# Reshaping a helical minibinder against a bacterial flavoprotein

The starting design is a 76-residue minibinder that lays its first and third helices against a largely helical patch of a bacterial flavoprotein domain-containing protein. All structures and binding effects here are predicted by computation, and none is an experimental result.

Target sequence: MSGRILFGICGGIAAYKCCELVRMMVKDGFDVHCVLTSAGAKFVTPLTLQTLSGNVVHTDMFDLMRGKKVNHISLARDSDIILIAPATADIIARTACGICDDLLSTVICATKSPVLFAPSMNNNMWENRITQSNVTRLREFGYNFIEPESGELACGDSGSGRLPDLEKILHAVKEILR

Starting binder: MNAKETNEALDRALDDTIRELRANPGEDEYAVGSRVMDKYFPEFRRLAGSGASEDELDNLHKVLTIYLVDEAKRRQ

Structure prediction before any mutation:
Amino acid sequence: MSGRILFGICGGIAAYKCCELVRMMVKDGFDVHCVLTSAGAKFVTPLTLQTLSGNVVHTDMFDLMRGKKVNHISLARDSDIILIAPATADIIARTACGICDDLLSTVICATKSPVLFAPSMNNNMWENRITQSNVTRLREFGYNFIEPESGELACGDSGSGRLPDLEKILHAVKEILR
Amino acid sequence: MNAKETNEALDRALDDTIRELRANPGEDEYAVGSRVMDKYFPEFRRLAGSGASEDELDNLHKVLTIYLVDEAKRRQ
């Protein structure tokens, strides 16, 4: 399998799990380009992501300040899929409302490529009626979500920071790109 | 250096970590992982280039060490 994945990291992810997911995608032949939000940067560094992906890591407005011309238009156009893992209630709500105020949300707004959310939040946040309304509306607009298994969702009962099963994430990416 | 070369080096480091954990069952697992990472880290430091700070390199070493140990344990 080949193609370009834009991997958006929005929140809590154990650095070693992020390492494993990037490695899995690269080993499957994907060209992985990471976008790291300021929230995600609290959990994993650009150096780690650059080392594993072999590509420059994109952060919010900082890259724009350096005059790189790498911007939301290029990222949105050149990627075959936008994977958001973890996808917090925040990025889901921003997308549902059309808010484009940082690099990742702007790329999501601008892309014509499939967008896949891997939700990661505690069960109460996931079951919140507003979150579910946002998810339902985004599904109606053609956005993709990793389906939870029966019972607890991607975050389970332990709260924020839990990422869905990496094999499930990779499988969903491949199904969308098939 | 490209992602393929990095992943091949990490595969070798992972194989070494599995062997060292098996050979040293009473030793602290992260001490074992750190020792293996010390062997491979010159290659990763070269790839990080001259622009990375010592703090960034220390973080990279720690993250990759944790990765090696946790992944080695999952594969046993």

On the target, L47, T48, T51 and L52 offer a largely nonpolar surface, met by binder T6, A52 and L60. Nearby, the target's charged E20, R23 and K27 meet binder D11, Y67 and R74. Each variant changes the incumbent, the best binder so far.

## 1. What does A to E at position 3 do?

Binder A3, in the first helix, rests against target V26 and S53. The change is predicted to diminish binding sharply, and no reliable bound arrangement emerges. A longer, charged side chain probably suits this uncharged spot poorly. The starting design stays.

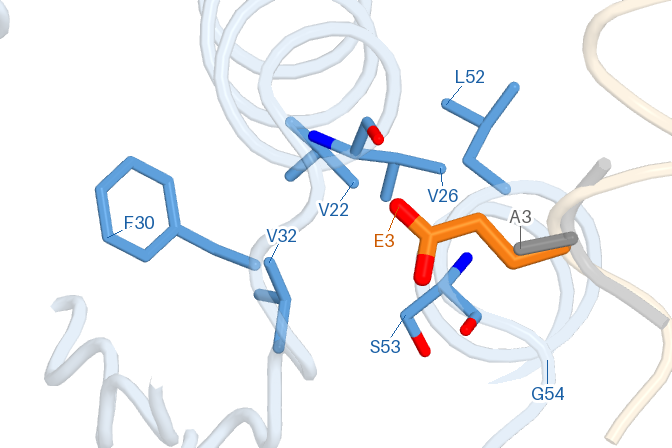
A to E at position 3, overlaid on the earlier pose near target V26 and S53, with the old side chain gray, the new one orange and target residues blue. These views use one predicted model apiece and draw its polar contacts as dashes; the text counts only contacts that most of the models share.

## 2. How does D to Y at position 11 fare?

Binder D11, also in the first helix, forms salt bridges with target R23 and K27. Tyrosine is predicted to diminish binding greatly and is dropped. The variant cannot be placed with confidence, plausibly because a neutral ring cannot replace the acid's attraction to those positive residues.

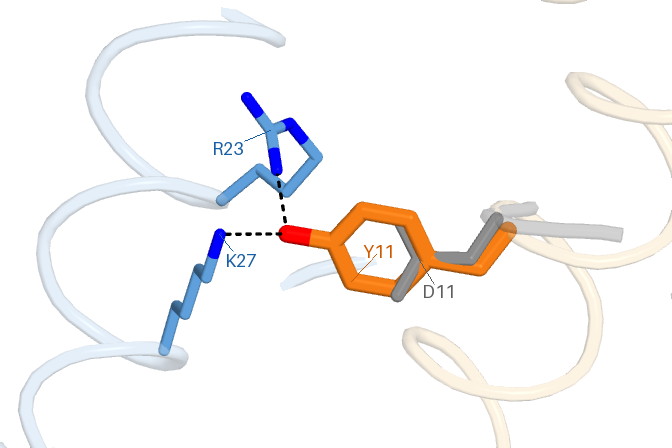
D to Y at position 11, beside target R23 and K27.

## 3. What follows from T to L at position 6 with L to M at position 60?

Binder T6 hydrogen-bonds to the backbone of target T51 and touches T51 and L52, while binder L60, in the third helix, lies against target L47 and T48. Together the changes are predicted to diminish binding, so neither is kept. L6 retains the packing without the hydrogen bond, and M60 additionally reaches target T51. Losing threonine's hydroxyl may be the cost, but the two effects cannot be separated.

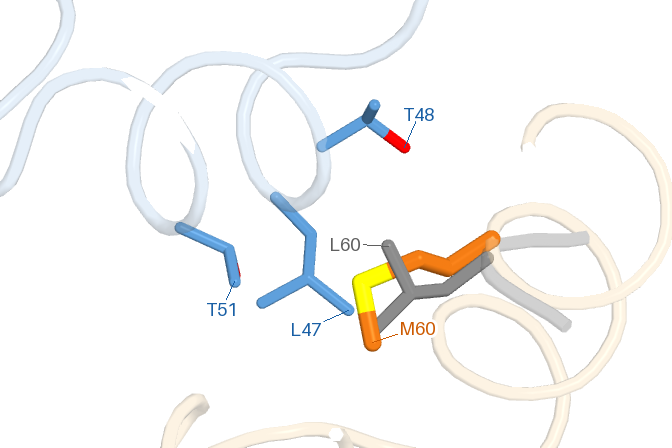
L to M at position 60, with target L47, T48 and T51.

## 4. What about A to W at position 3?

Binder A3 still sits against target V26 and S53. Tryptophan is predicted to diminish binding, and alanine stays. The ring touches target V26 and G54, while binder Y67 loses its hydrogen bond to target E20 and first-helix packing loosens. Since glutamate also fares badly, this position may have little room.

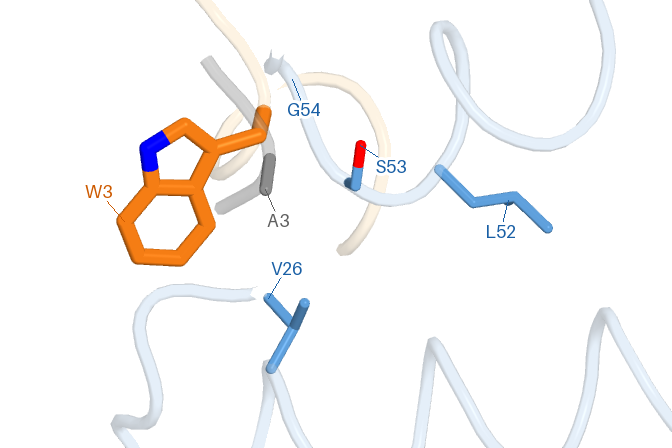
A to W at position 3, near target V26, L52, S53 and G54.

## 5. What does F to R at position 41 do?

Binder F41, in the second helix, has no lasting contact with the target. Arginine is predicted to boost binding, and this variant becomes the incumbent. R41 makes no lasting contact either. Binder R75 no longer sits near the similarly charged target K27, but the contacts do not clearly explain the gain.

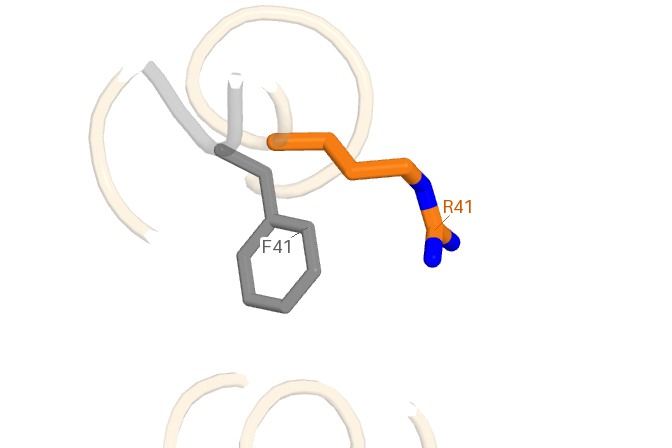
F to R at position 41, with no target residue close enough to draw.

## 6. How does Y to I at position 67 fare?

Binder Y67, in the third helix, touches target Y16, C19, E20 and R23, hydrogen-bonding to the last two. The change is predicted to boost binding and joins R41 in the incumbent. I67 nestles against target C19, E20 and L52, while binder V63 gains contact with target C19, and binder L64 with target L52. A compact hydrophobic side chain may let the helix settle better, outweighing the lost hydrogen bonds.

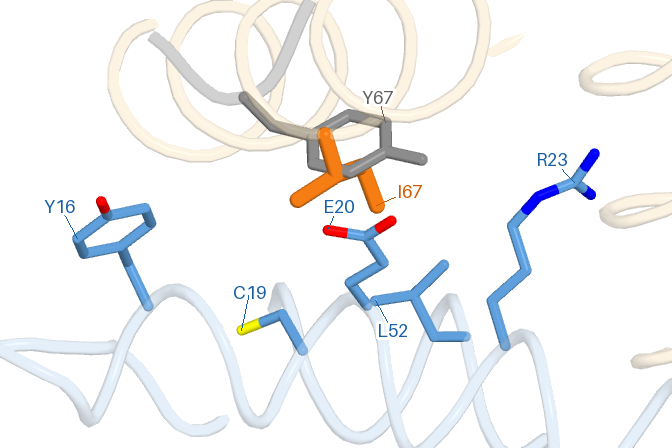
Y to I at position 67, among target Y16, C19, E20, R23 and L52.

## 7. What happens with T to I at position 6?

In the incumbent, T6 touches target T51 and hydrogen-bonds to its backbone. Isoleucine is predicted to diminish binding and is not kept. It still touches T51 but has no hydroxyl to donate the bond, the likeliest reason for the decline.

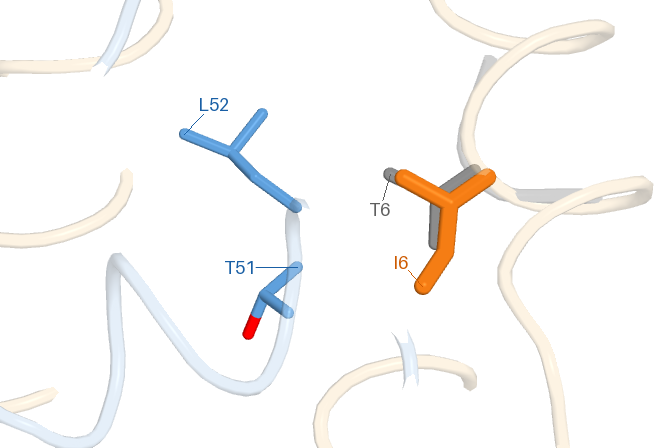
T to I at position 6, beside target T51 and L52.

## 8. What about E to A at position 5 with T to I at position 6?

Binder E5 makes no persistent target contact, while its neighbor T6 bonds to target T51. This pair is predicted to diminish binding, leaving the incumbent in place. A5 gains no contact, I6 again only touches T51, and binder M1 leaves target Q50. The missing hydroxyl probably matters here too, since isoleucine alone is unfavorable.

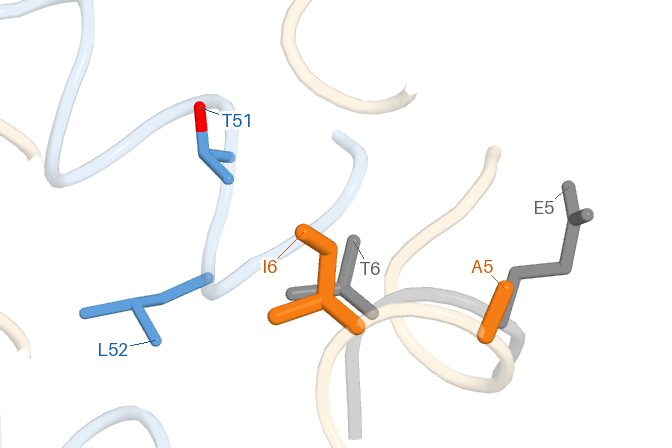
E to A at position 5 and T to I at position 6, with target T51 and L52.

## 9. What does D to P at position 11 do?

Binder D11 pairs with target R23 and K27. Proline is predicted to diminish binding severely, so aspartate remains. P11 has no stable target contact, and the hydrogen bonds from binder T6 and N7 to the target disappear. Besides removing the charge, proline may distort the helix because it lacks a backbone amide hydrogen.

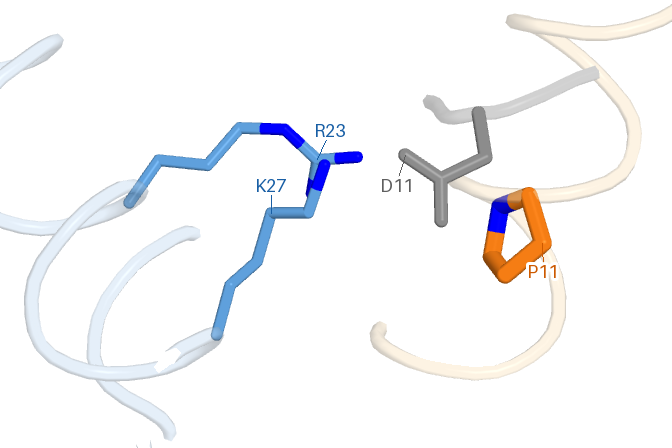
D to P at position 11, with target R23 and K27.

## 10. How does A to P at position 52 fare?

Binder A52, in the loop before the third helix, leans on target L47. The change is predicted to diminish binding and is set aside. P52 keeps that contact, but binder I67 parts from target L52, and binder M1 from target Q50. A stiffer loop might shift how the helices sit.

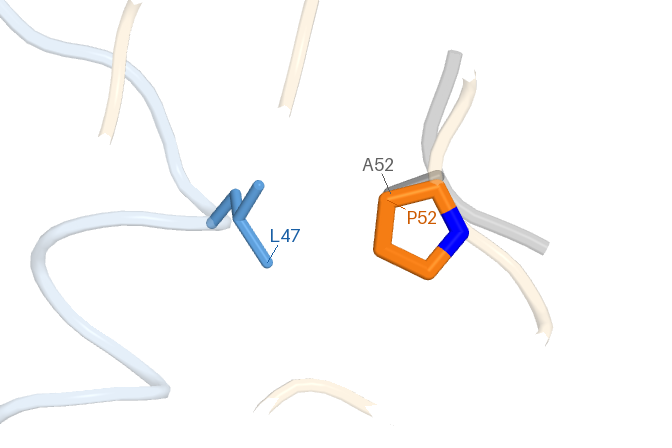
A to P at position 52, beside target L47.

## 11. What happens with D to E at position 15?

Binder D15, in the first helix, has no regular partner on the target. Predicted binding is essentially unchanged, and the incumbent stays. E15 finds no partner either, so a slightly longer acid probably makes little difference here.

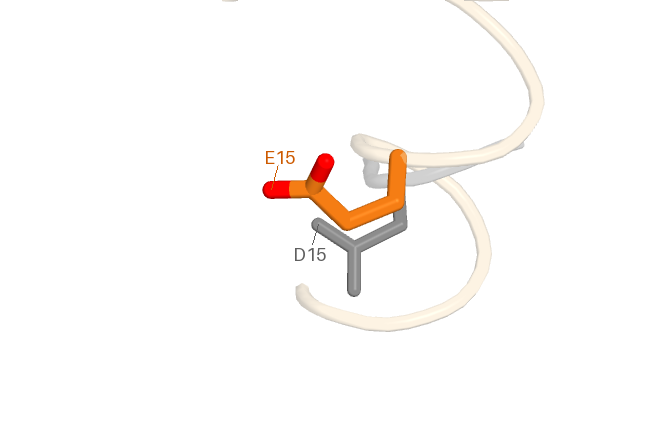
D to E at position 15, with no target residue within drawing range.

## 12. What about D to Q at position 11?

Binder D11 holds its salt bridges to target R23 and K27. Glutamine is predicted to diminish binding steeply and is discarded. Q11 only grazes those residues, and binder T6 and N7 lose their hydrogen bonds to the target. Glutamine is polar and comfortable in helices, so lost negative charge is the likeliest cause shared with tyrosine and proline.

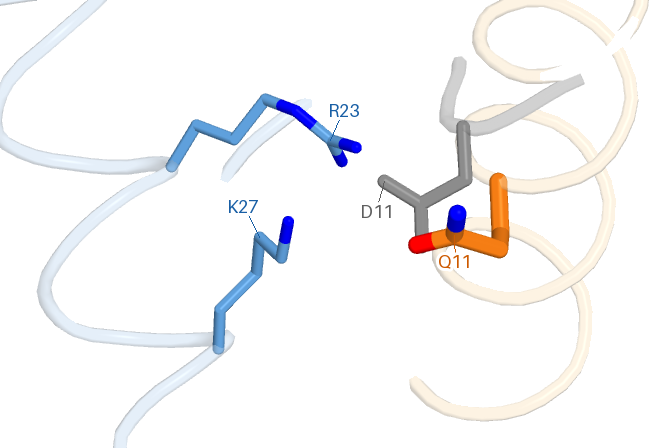
D to Q at position 11, near target R23 and K27.

## 13. What does V to W at position 63 do?

Binder V63, in the third helix, fits against target C19 and T48. With tryptophan, the change is predicted to diminish binding, so valine stays. W63 touches target Y16 instead, and binder I67 loses target L52. The ring seems too bulky for valine's place.

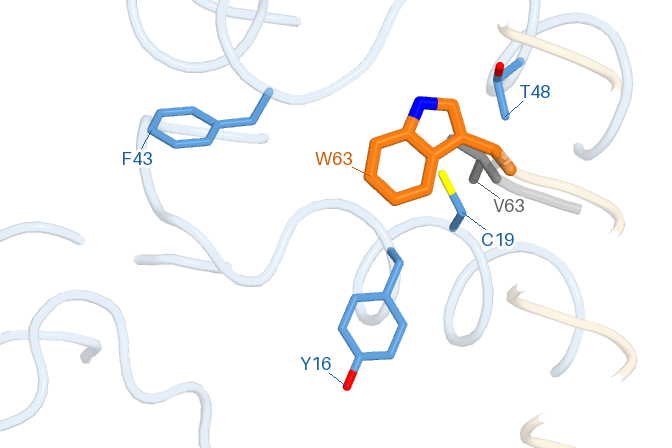
V to W at position 63, among target Y16, C19, F43 and T48.

## 14. How does A to M at position 52 fare?

Binder A52 contacts target L47 from the loop. Methionine is predicted to diminish binding and is not adopted. As with proline, the L47 contact survives while binder I67 loses target L52. Both results suggest that anything larger than alanine here may nudge the third helix out of place.

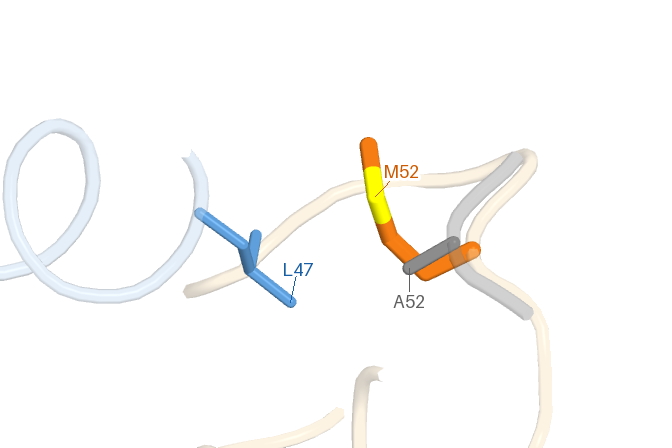
A to M at position 52, next to target L47.

## 15. What happens with L to H at position 60?

Binder L60 now lies across target L47, T48 and T51. Histidine is predicted to leave binding about level, and the incumbent keeps leucine. H60 preserves that packing and adds a hydrogen bond to target T48. Losses elsewhere, including binder T6's bond to target T51, may offset it.

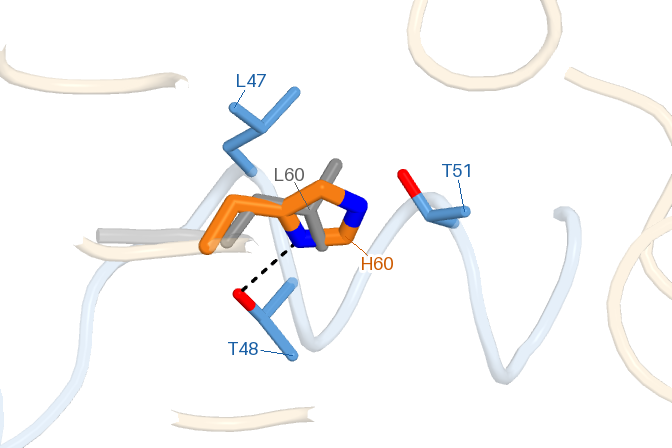
L to H at position 60, with target L47, T48 and T51.

## 16. What follows from N to W at position 7 with L to E at position 10?

In the first helix, binder N7 hydrogen-bonds to target R23 and touches K27, while binder L10 rests on target R23. The pair is predicted to boost binding, and both changes are carried forward. W7 covers target V26, S53 and G54 and hydrogen-bonds to the backbone of target L52, while E10 forms a salt bridge with target R23. These gains plausibly outweigh the loss of binder T6's hydrogen bond, though neither change can be credited alone.

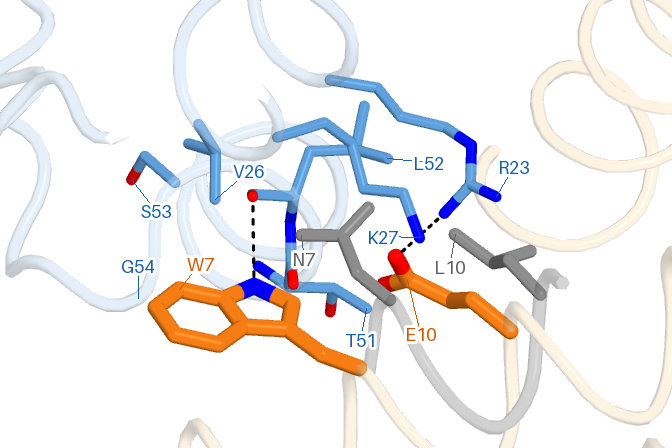
N to W at position 7 and L to E at position 10, with target R23, V26, L52, S53 and G54.

## Which design comes out on top?

The last variant is the best overall, carrying W7, E10, R41 and I67. Together these changes are predicted to boost binding greatly over the start, with a confidently modelled interface.

Final binder: MNAKETWEAEDRALDDTIRELRANPGEDEYAVGSRVMDKYRPEFRRLAGSGASEDELDNLHKVLTIILVDEAKRRQ

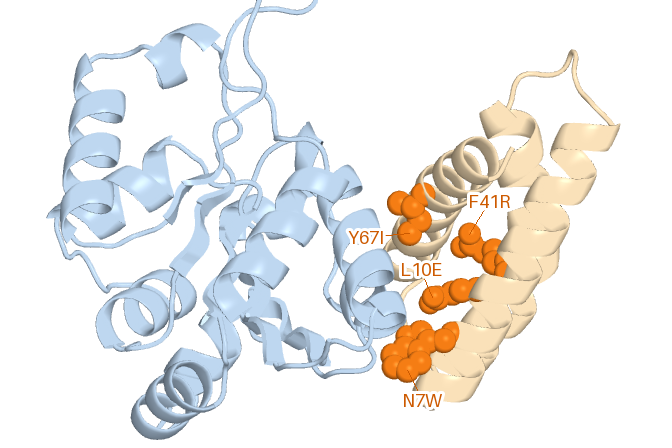
The whole final complex, with the target pale blue, the binder pale orange and side chains that differ from the start as orange spheres.

## What does this target want from a binder?

The predictions favor negative charge facing target R23 and K27. Binder D11 is the clearest case, and E10 and E71 also pair with target R23 in the final design. Alongside E10, they favor tryptophan at binder position 7, spread over target V26, S53 and G54.

On the binder's third helix, they favor compact hydrophobic side chains: isoleucine at 67 against target L52, and valine at 63 against target C19 and T48. Binder position 60 accepts leucine or histidine. Threonine is preferred to isoleucine at 6, although its hydrogen bond is absent from the final design. Away from the interface, arginine is favored at 41 for unclear reasons.

Above all, the predictions argue against removing the acid at binder position 11. They also disfavor replacing the alanines at 3 and 52 with larger residues, or putting a bulky ring at 63.